The target was a carboxymuconolactone decarboxylase family protein from a Chloroflexota bacterium. The site comprised its N-terminal helix, where small nonpolar residues lay among charged ones, and a neighbouring polar stretch of helix and loop.

Target sequence: MTLHQAEESKARGRAVRKAISGSEGSRSTGNAAGLDMVPGLEEFVIGFNFGEIWSRERIDLKTRCMIVLGMMTALGRTPQVGAYTRYALHLGITPEEIAEVFMQAIPYAGLPAAFNAMQAGSDVFKEQGVTVNMEA

Starting nanobody (VHH): QVQLQESGGGLVQAGGSLRLSCKASGITSRDHIMTWYRQAPGKERELVALITSRGLTSTVDSVKGRFTISRDNVQNTVYLEMNNLKPEDTAVYYCNAYIRDTRTYYWGQGTQVTVSS

Co-folded model of the target and the binder:
């Protein structure tokens, strides 16, 4: 990674972070210990993940968030399912749309992965005072 | 092909305000970043603020709360609203366009901002 691109990449990454989470920081329940352990890792995550990948505009932030949520569900990364459920709500993705992402995992990743993700998502919904109504 | 033209610089007293404009032409890419940089005499050029084609913005800490970047897609113009100006804001301000698909940077000629105490 070149140094000039690192600074511009970090600036783009902070713009994306503000949009998805309401803050320029990159910390979440799923990554805080790792970011503390390795100096410079947070700046790398901001610059690379958010500044070079998330900032790409062929698809929008909502679409990117739902893709990540689906991947974390399929891989069983429940701390990240929680974090990305929180980002999804901040982006204006409805609880019902989030539940559909979990439903989509059933035929491809299996019911246990989907149920684990649904539990993590449900915990976030309760924390934020949000209800899911799949029958509306 | 891509051309950037800055305007709106000048001399202003500390505490005052200016609005810089960067009129852009020839940008056809949907994925581009518009950035204001500044360079004071004898110093390295520094990033001040950026705005994505989608309107997402970032500003550096030293100007946060005082400078606001925005864009008008009808006029193809990017603005830097500078409030509560300080002598340390004195610099040549450059508009930059980064076109992600071609990984190419384009620069304007710059506009001078001078803040007197």
């Amino acid at each position: 990674m070149t140094l000039h691109q690192a600074e511009e990449s970090k600036a783009r990454g902070r713009a994306v972070r503000k949009a998805i989470s309401g803050s320029e920081g990159s910390r979440s329940t799923g990554n805080a210990a790792g970011l503390d352990m390795v100096p410079g890792l947070e700046e790398f995550v901001i610059g690379f993940n958010f500044g070079e990948i998330w900032s790409r505009e062929r698809i929008d932030l909502k679409t990117r968030c739902m893709i990540v949520l689906g991947m974390m569900t399929a891989l069983g990364r429940t701390p990240q399912v929680g974090a990305y459920t929180r980002y999804a709500l901040h982006l204006g993705i409805t609880p019902e749309e989030i539940a559909e992402v979990f439903m989509q995992a059933i035929p491809y990743a299996g019911l246990p992965a989907a149920f684990n993700a649904m539990q993590a998502g449900s915990d976030v919904f309760k924390e934020q005072g949000v209800t899911v109504n799949m029958e509306a | 092909q891509v051309q950037l033209q800055e305007s709106g610089g000048g001399l202003v007293q500390a505490g005052g305000s200016l609005r810089l404009s960067c009129k852009a032409s020839g940008i056809t890419s949907r994925d581009h970043i518009m950035t204001w940089y500044r360079q004071a005499p004898g110093k390295e050029r520094e990033l001040v603020a950026l705005i994505t084609s989608r309107g997402l913005t970032s500003t550096v800490d030293s100007v946060k709360g005082r400078f606001t970047i925005s864009r008008d897609n009808v006029q193809n113009t990017v603005y830097l609203e500078m409030n509560n100006l300080k002598p340390e804001d004195t610099a040549v301000y450059y508009c930059n366009a980064y076109i992600r698909d071609t990984r190419t940077y384009y620069w304007g000629q710059g506009t001078q901002v001078t803040v007197s105490s």

Residues are numbered sequentially along each chain, not by an antibody scheme. All structures and effects on binding were computed predictions, plausible but never measured.

## Round 1: L50I, T52V

The CDR2 substitutions L50I and T52V were together expected to reduce affinity. In the starting nanobody, Leu50 rested on target Ala11 and Arg12, while Thr52 hydrogen-bonded to target Glu57. Valine lacks the hydroxyl for that bond, but the variant could not be placed reliably, so its contacts were unknown. The starting sequence remained the working design.

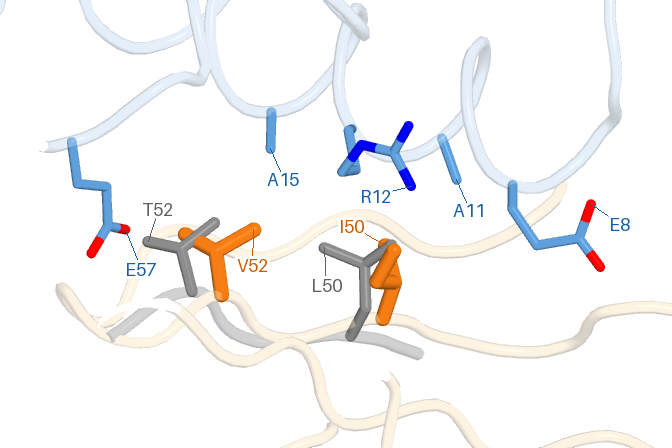
L50I and T52V near target Ala11, Arg12 and Glu57, with old side chains gray, new ones orange and target residues blue. Each close-up shows one of several predicted models, with close polar atoms joined by dashes; only those that persist from model to model count as bonds in the text.

## Round 2: I33T, R54Q

With I33T in CDR1 and R54Q in CDR2, the modelled interaction became much stronger. Binder Ile33 had packed against target Arg12, which the smaller threonine only grazed. Binder Gln54 gave up arginine's salt bridge to target Glu57 but stayed against that residue and hydrogen-bonded to the backbone of target Ser55. These contacts did not readily explain so large a gain. Both substitutions were carried forward.

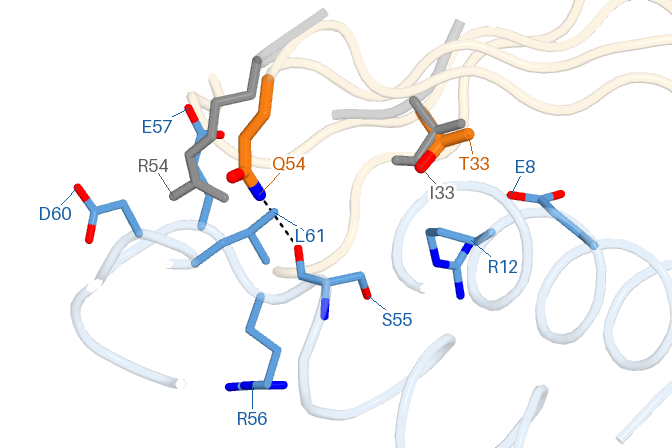
R54Q and I33T with target Glu8, Arg12, Ser55 and Glu57.

## Round 3: L50K

L50K was predicted to be highly damaging and was dropped. No dependable binding arrangement emerged. Lysine would bring a positive charge to where the leucine had met target Ala11 and Arg12, probably a poor match for a methyl group and another cation.

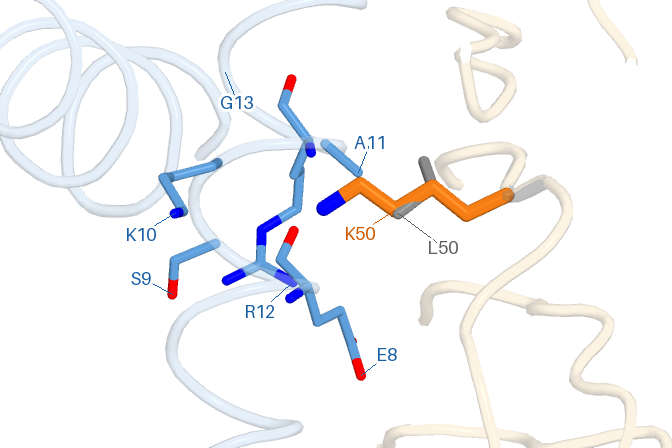
L50K, superimposed on the earlier design's pose, near target Glu8, Ala11 and Arg12.

## Round 4: L50G, S53H

The CDR2 pair L50G and S53H underperformed badly in silico and was discarded. Glycine removed the side chain that had covered target Ala11 and Arg12, and histidine replaced a small serine bonded to target Glu57. Either change might explain why the nanobody's position became uncertain.

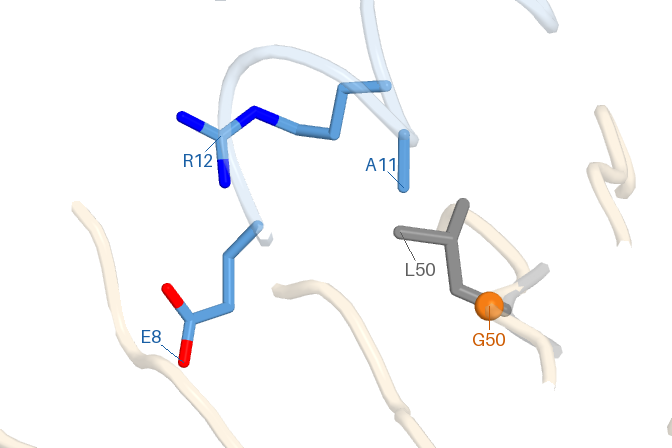
L50G beside target Glu8, Ala11 and Arg12.

## Round 5: S53K, R100M

For S53K with R100M in CDR3, the predicted effect was strongly negative. Binder Arg100 had formed a salt bridge with target Glu52 and hydrogen bonds with target Ser55, which methionine cannot reproduce. Lysine at binder position 53 may also have been too long. The variant gave no trustworthy complex and was set aside.

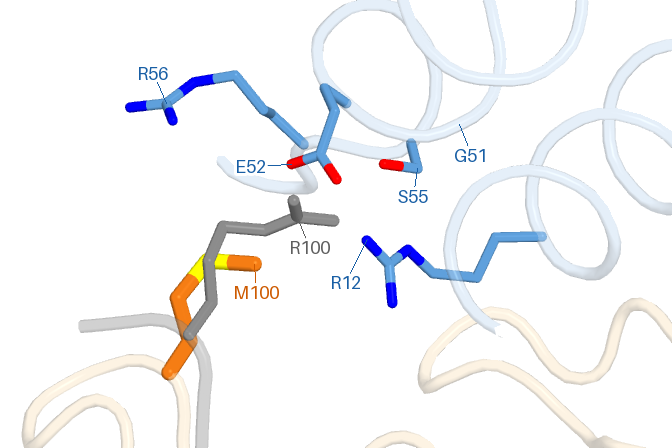
R100M among target Arg12, Glu52, Ser55 and Arg56.

## Round 6: S58N

S58N in CDR2 was expected to enhance affinity and joined the working design. The serine had hydrogen-bonded to the backbone of target Ala11. Asparagine kept the packing on target Ala11 and Ala15, touched Arg14 and bonded to Glu24 instead. Its longer reach apparently outweighed a lost backbone bond from binder Thr57 to target Lys18.

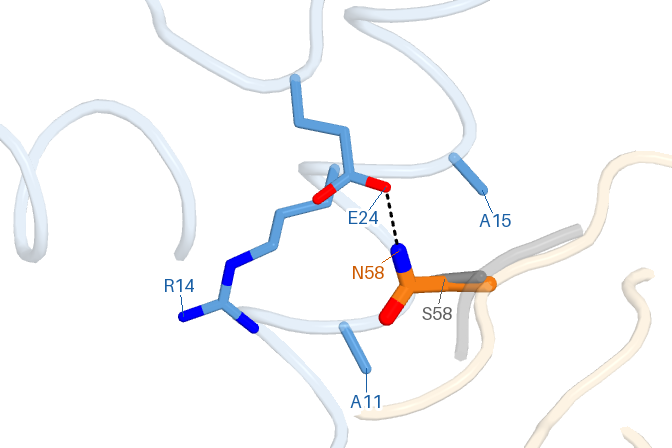
S58N with target Ala11, Arg14, Ala15 and Glu24.

## Round 7: T57R

T57R in CDR2 was predicted to be tolerated, with no clear benefit, and was not adopted. Threonine and arginine alike only brushed target Ala15, suggesting that this side chain contributed little.

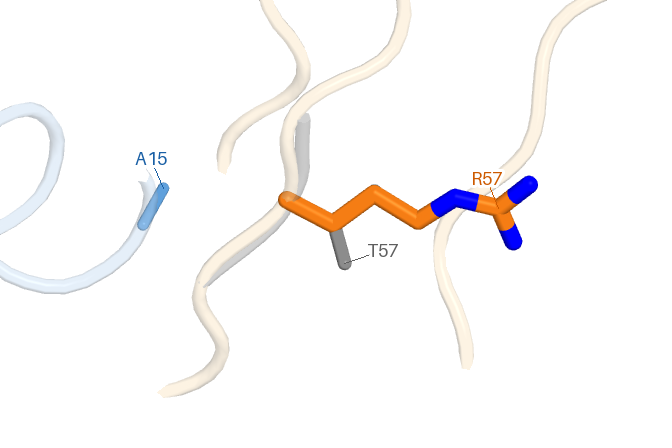
T57R next to target Ala15.

## Round 8: N96Q, D101S, Y105L

The CDR3 substitutions N96Q, D101S and Y105L underperformed in silico and were not kept. Binder positions 96 and 101 were marginal to the interface before and after. Leucine lost the tyrosine's packing on target Gln5, and binder Tyr37 lost its hydrogen bond to target Glu8, which may have loosened the hold on the start of the helix.

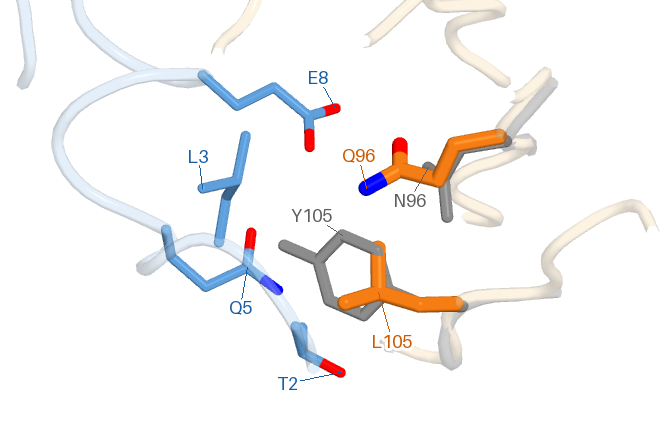
Y105L and N96Q near target Gln5 and Glu8.

## Round 9: R30T, S53G, Y98H

R30T, S53G and Y98H, one in each CDR, were jointly predicted to be advantageous, and all were retained. Binder Tyr98 had hardly reached target Glu8, whereas histidine packed on it and formed a hydrogen bond, as binder Tyr37 lost its own. Binder Gly53 bonded to target Glu57 through its backbone, and position 30 stayed peripheral. Binder Arg100 also settled against target Arg12 and Ser55, leaving Glu52. No single substitution could be credited.

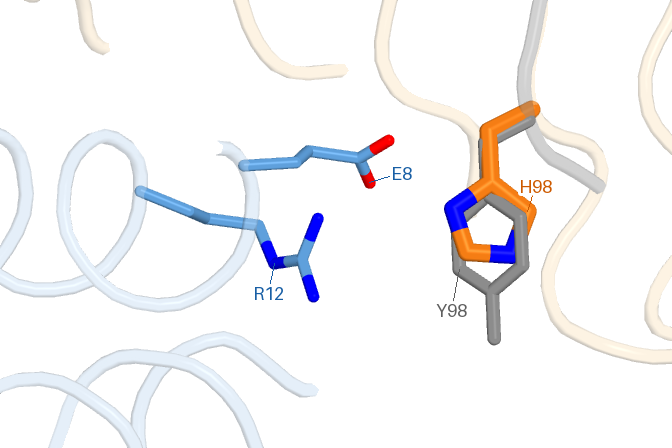
Y98H with target Glu8 and Arg12.

## Round 10: T33I, T57A

T33I and T57A made the modelled interaction much weaker and were rejected. By now, binder Thr33 packed on target Glu8 and hydrogen-bonded to target Arg12; isoleucine touched both but could not form the bond. Binder position 57 still only skimmed target Ala15, so the lost hydroxyl at 33 was the likelier, though unproven, cause.

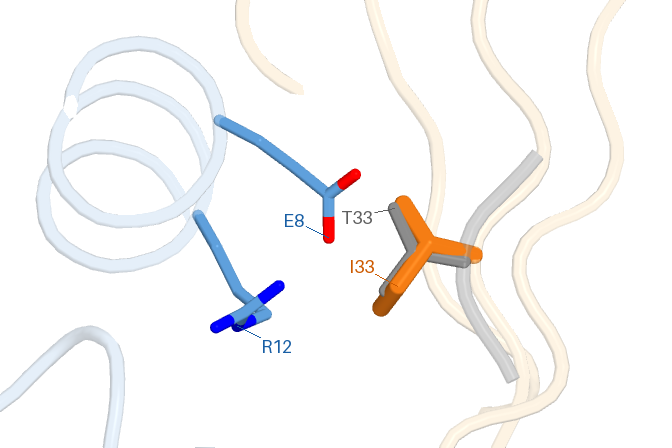
T33I beside target Glu8 and Arg12.

## Round 11: Q54N

Q54N left predicted affinity essentially unchanged, and glutamine stayed. Both residues lay against target Glu57 and bonded to it through their own backbone, an interaction that probably depended little on side-chain length.

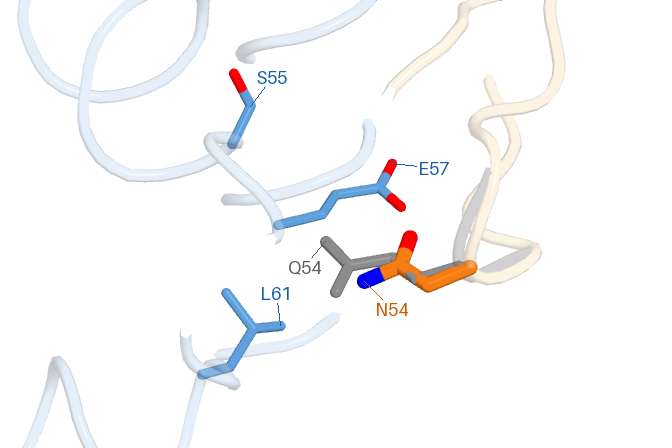
Q54N near target Ser55, Glu57 and Leu61.

## Round 12: Q54R, Y105K

For Q54R with Y105K, the predicted effect was neutral, so neither was taken up. Binder Arg54 kept the backbone bond to target Glu57 and extended to Asp60. Binder Lys105 formed a salt bridge with target Glu8, which the tyrosine had scarcely touched. The cost of desolvating these charges may have offset the new contacts.

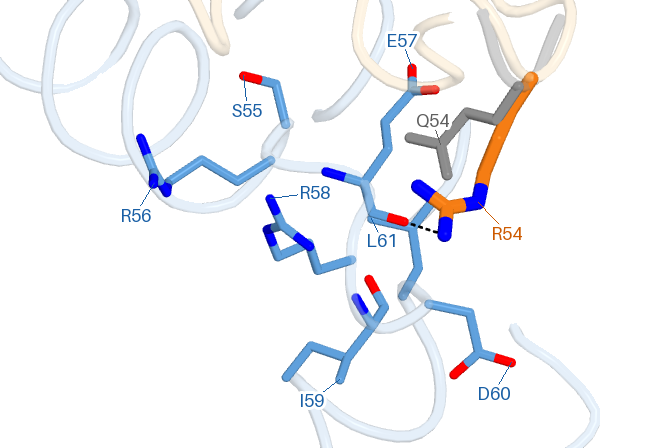
Q54R along the target segment from Ser55 to Leu61.

## Round 13: G53D, R100N, Y105K

G53D, R100N and Y105K were expected to reduce affinity sharply and were abandoned. Binder Asn100 lost arginine's hydrogen bonds to target Ser55, and binder Asp53 put a negative charge against target Glu57. Both were plausible liabilities, while binder Lys105 again paired with target Glu8, as in the neutral previous round.

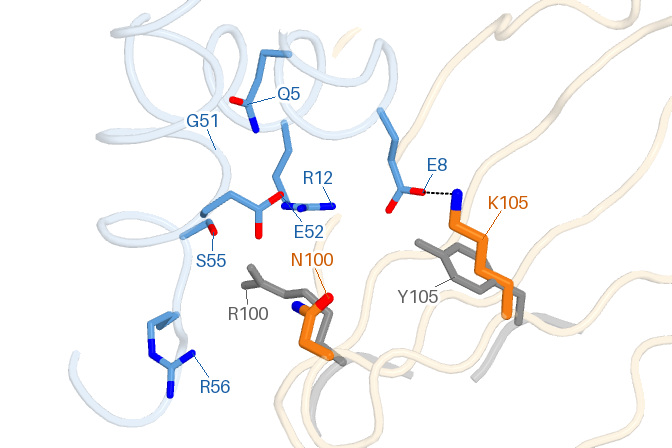
R100N and Y105K with target Glu8, Arg12 and Ser55.

## Round 14: D31N, Q54N, R100L

The combination of D31N, Q54N and R100L underperformed in silico, leaving the working design unchanged. In CDR1, Asn31 lost aspartate's hydrogen bond to the backbone of target Glu57. Binder Leu100 still packed on target Arg12 but no longer bonded to Ser55. Since Q54N alone had been tolerated, the other substitutions were the more probable causes.

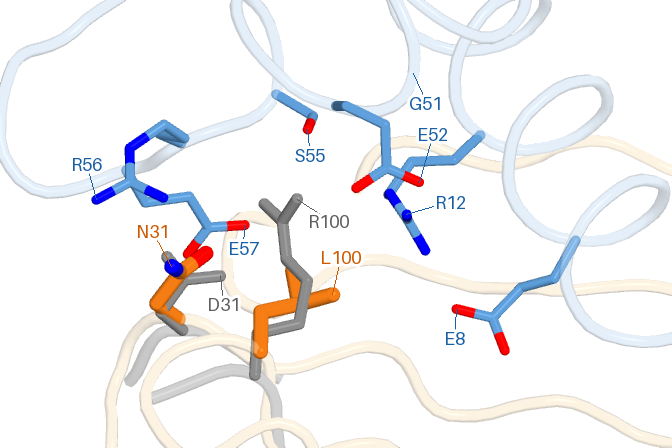
R100L and D31N near target Arg12, Ser55 and Glu57.

## Round 15: L56I

L56I in CDR2 was predicted to be severely damaging and was not retained. Both isomers sat on target Ala15, Val16 and Ala19, but binder Asn58 lost its bond to target Glu24, and binder Leu50 its packing on target Glu8. Branching closer to the backbone may have shifted the loop.

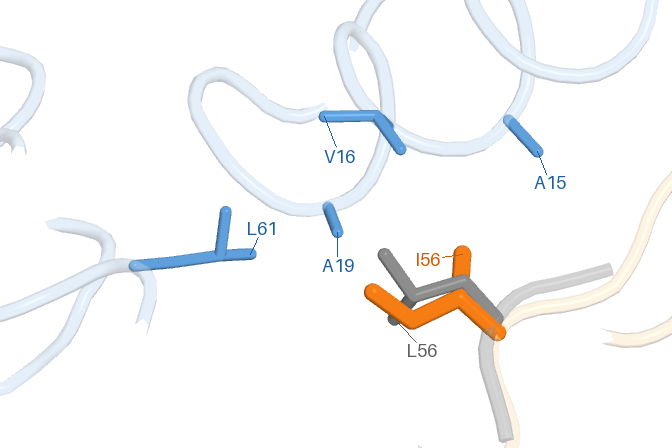
L56I against target Ala15, Val16 and Ala19.

## Round 16: L50R

L50R had a strongly negative predicted effect, and leucine stayed. It had nestled among target Glu8, Ala11 and Arg12, whereas the arginine variant found no reliable placement. A long, charged side chain probably did not fit that space.

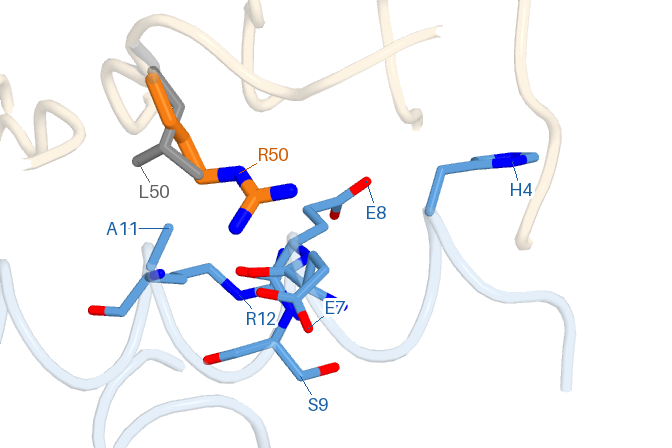
L50R, overlaid on the earlier design's pose, near target Glu8, Ala11 and Arg12.

## The resulting design

The best design came from round 9 and carried R30T, I33T, S53G, R54Q, S58N and Y98H. It far outperformed the starting nanobody in silico, with a confidently predicted interface.

Final sequence: QVQLQESGGGLVQAGGSLRLSCKASGITSTDHTMTWYRQAPGKERELVALITGQGLTNTVDSVKGRFTISRDNVQNTVYLEMNNLKPEDTAVYYCNAHIRDTRTYYWGQGTQVTVSS

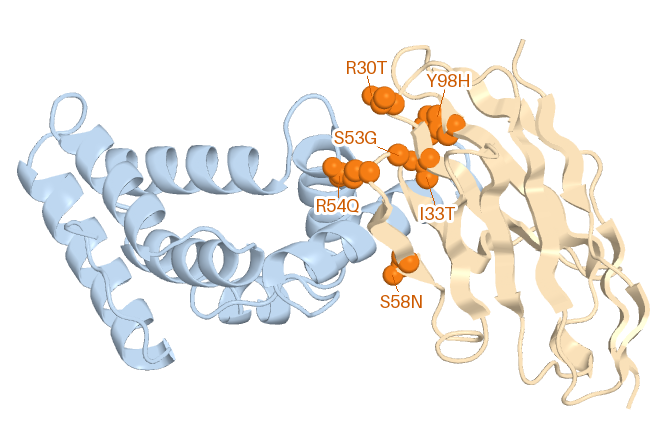
The final complex, with the target pale blue, the binder pale orange and side chains that differ from the start as orange spheres.

## What the predictions favored

The predictions favored leucines at binder positions 50 and 56, lying along the target helix from Glu8 to Ala19. Around them, the preferred design used compact polar side chains: Thr33 for target Arg12, Asn58 for target Glu24 and His98 for target Glu8, although only Asn58 was tested alone. Binder Asp31 and the backbone of Gly53 and Gln54 held target Glu57, while binder Arg100 bonded to target Ser55. Positions 54 and 57 accepted some variation, and an added salt bridge from position 105 brought no evident gain.

The clearest changes to avoid were a positive charge at binder position 50 and isoleucine at 56. Evidence from combined substitutions also argued against isoleucine at 33, bulky or charged residues at 53, and replacing Arg100.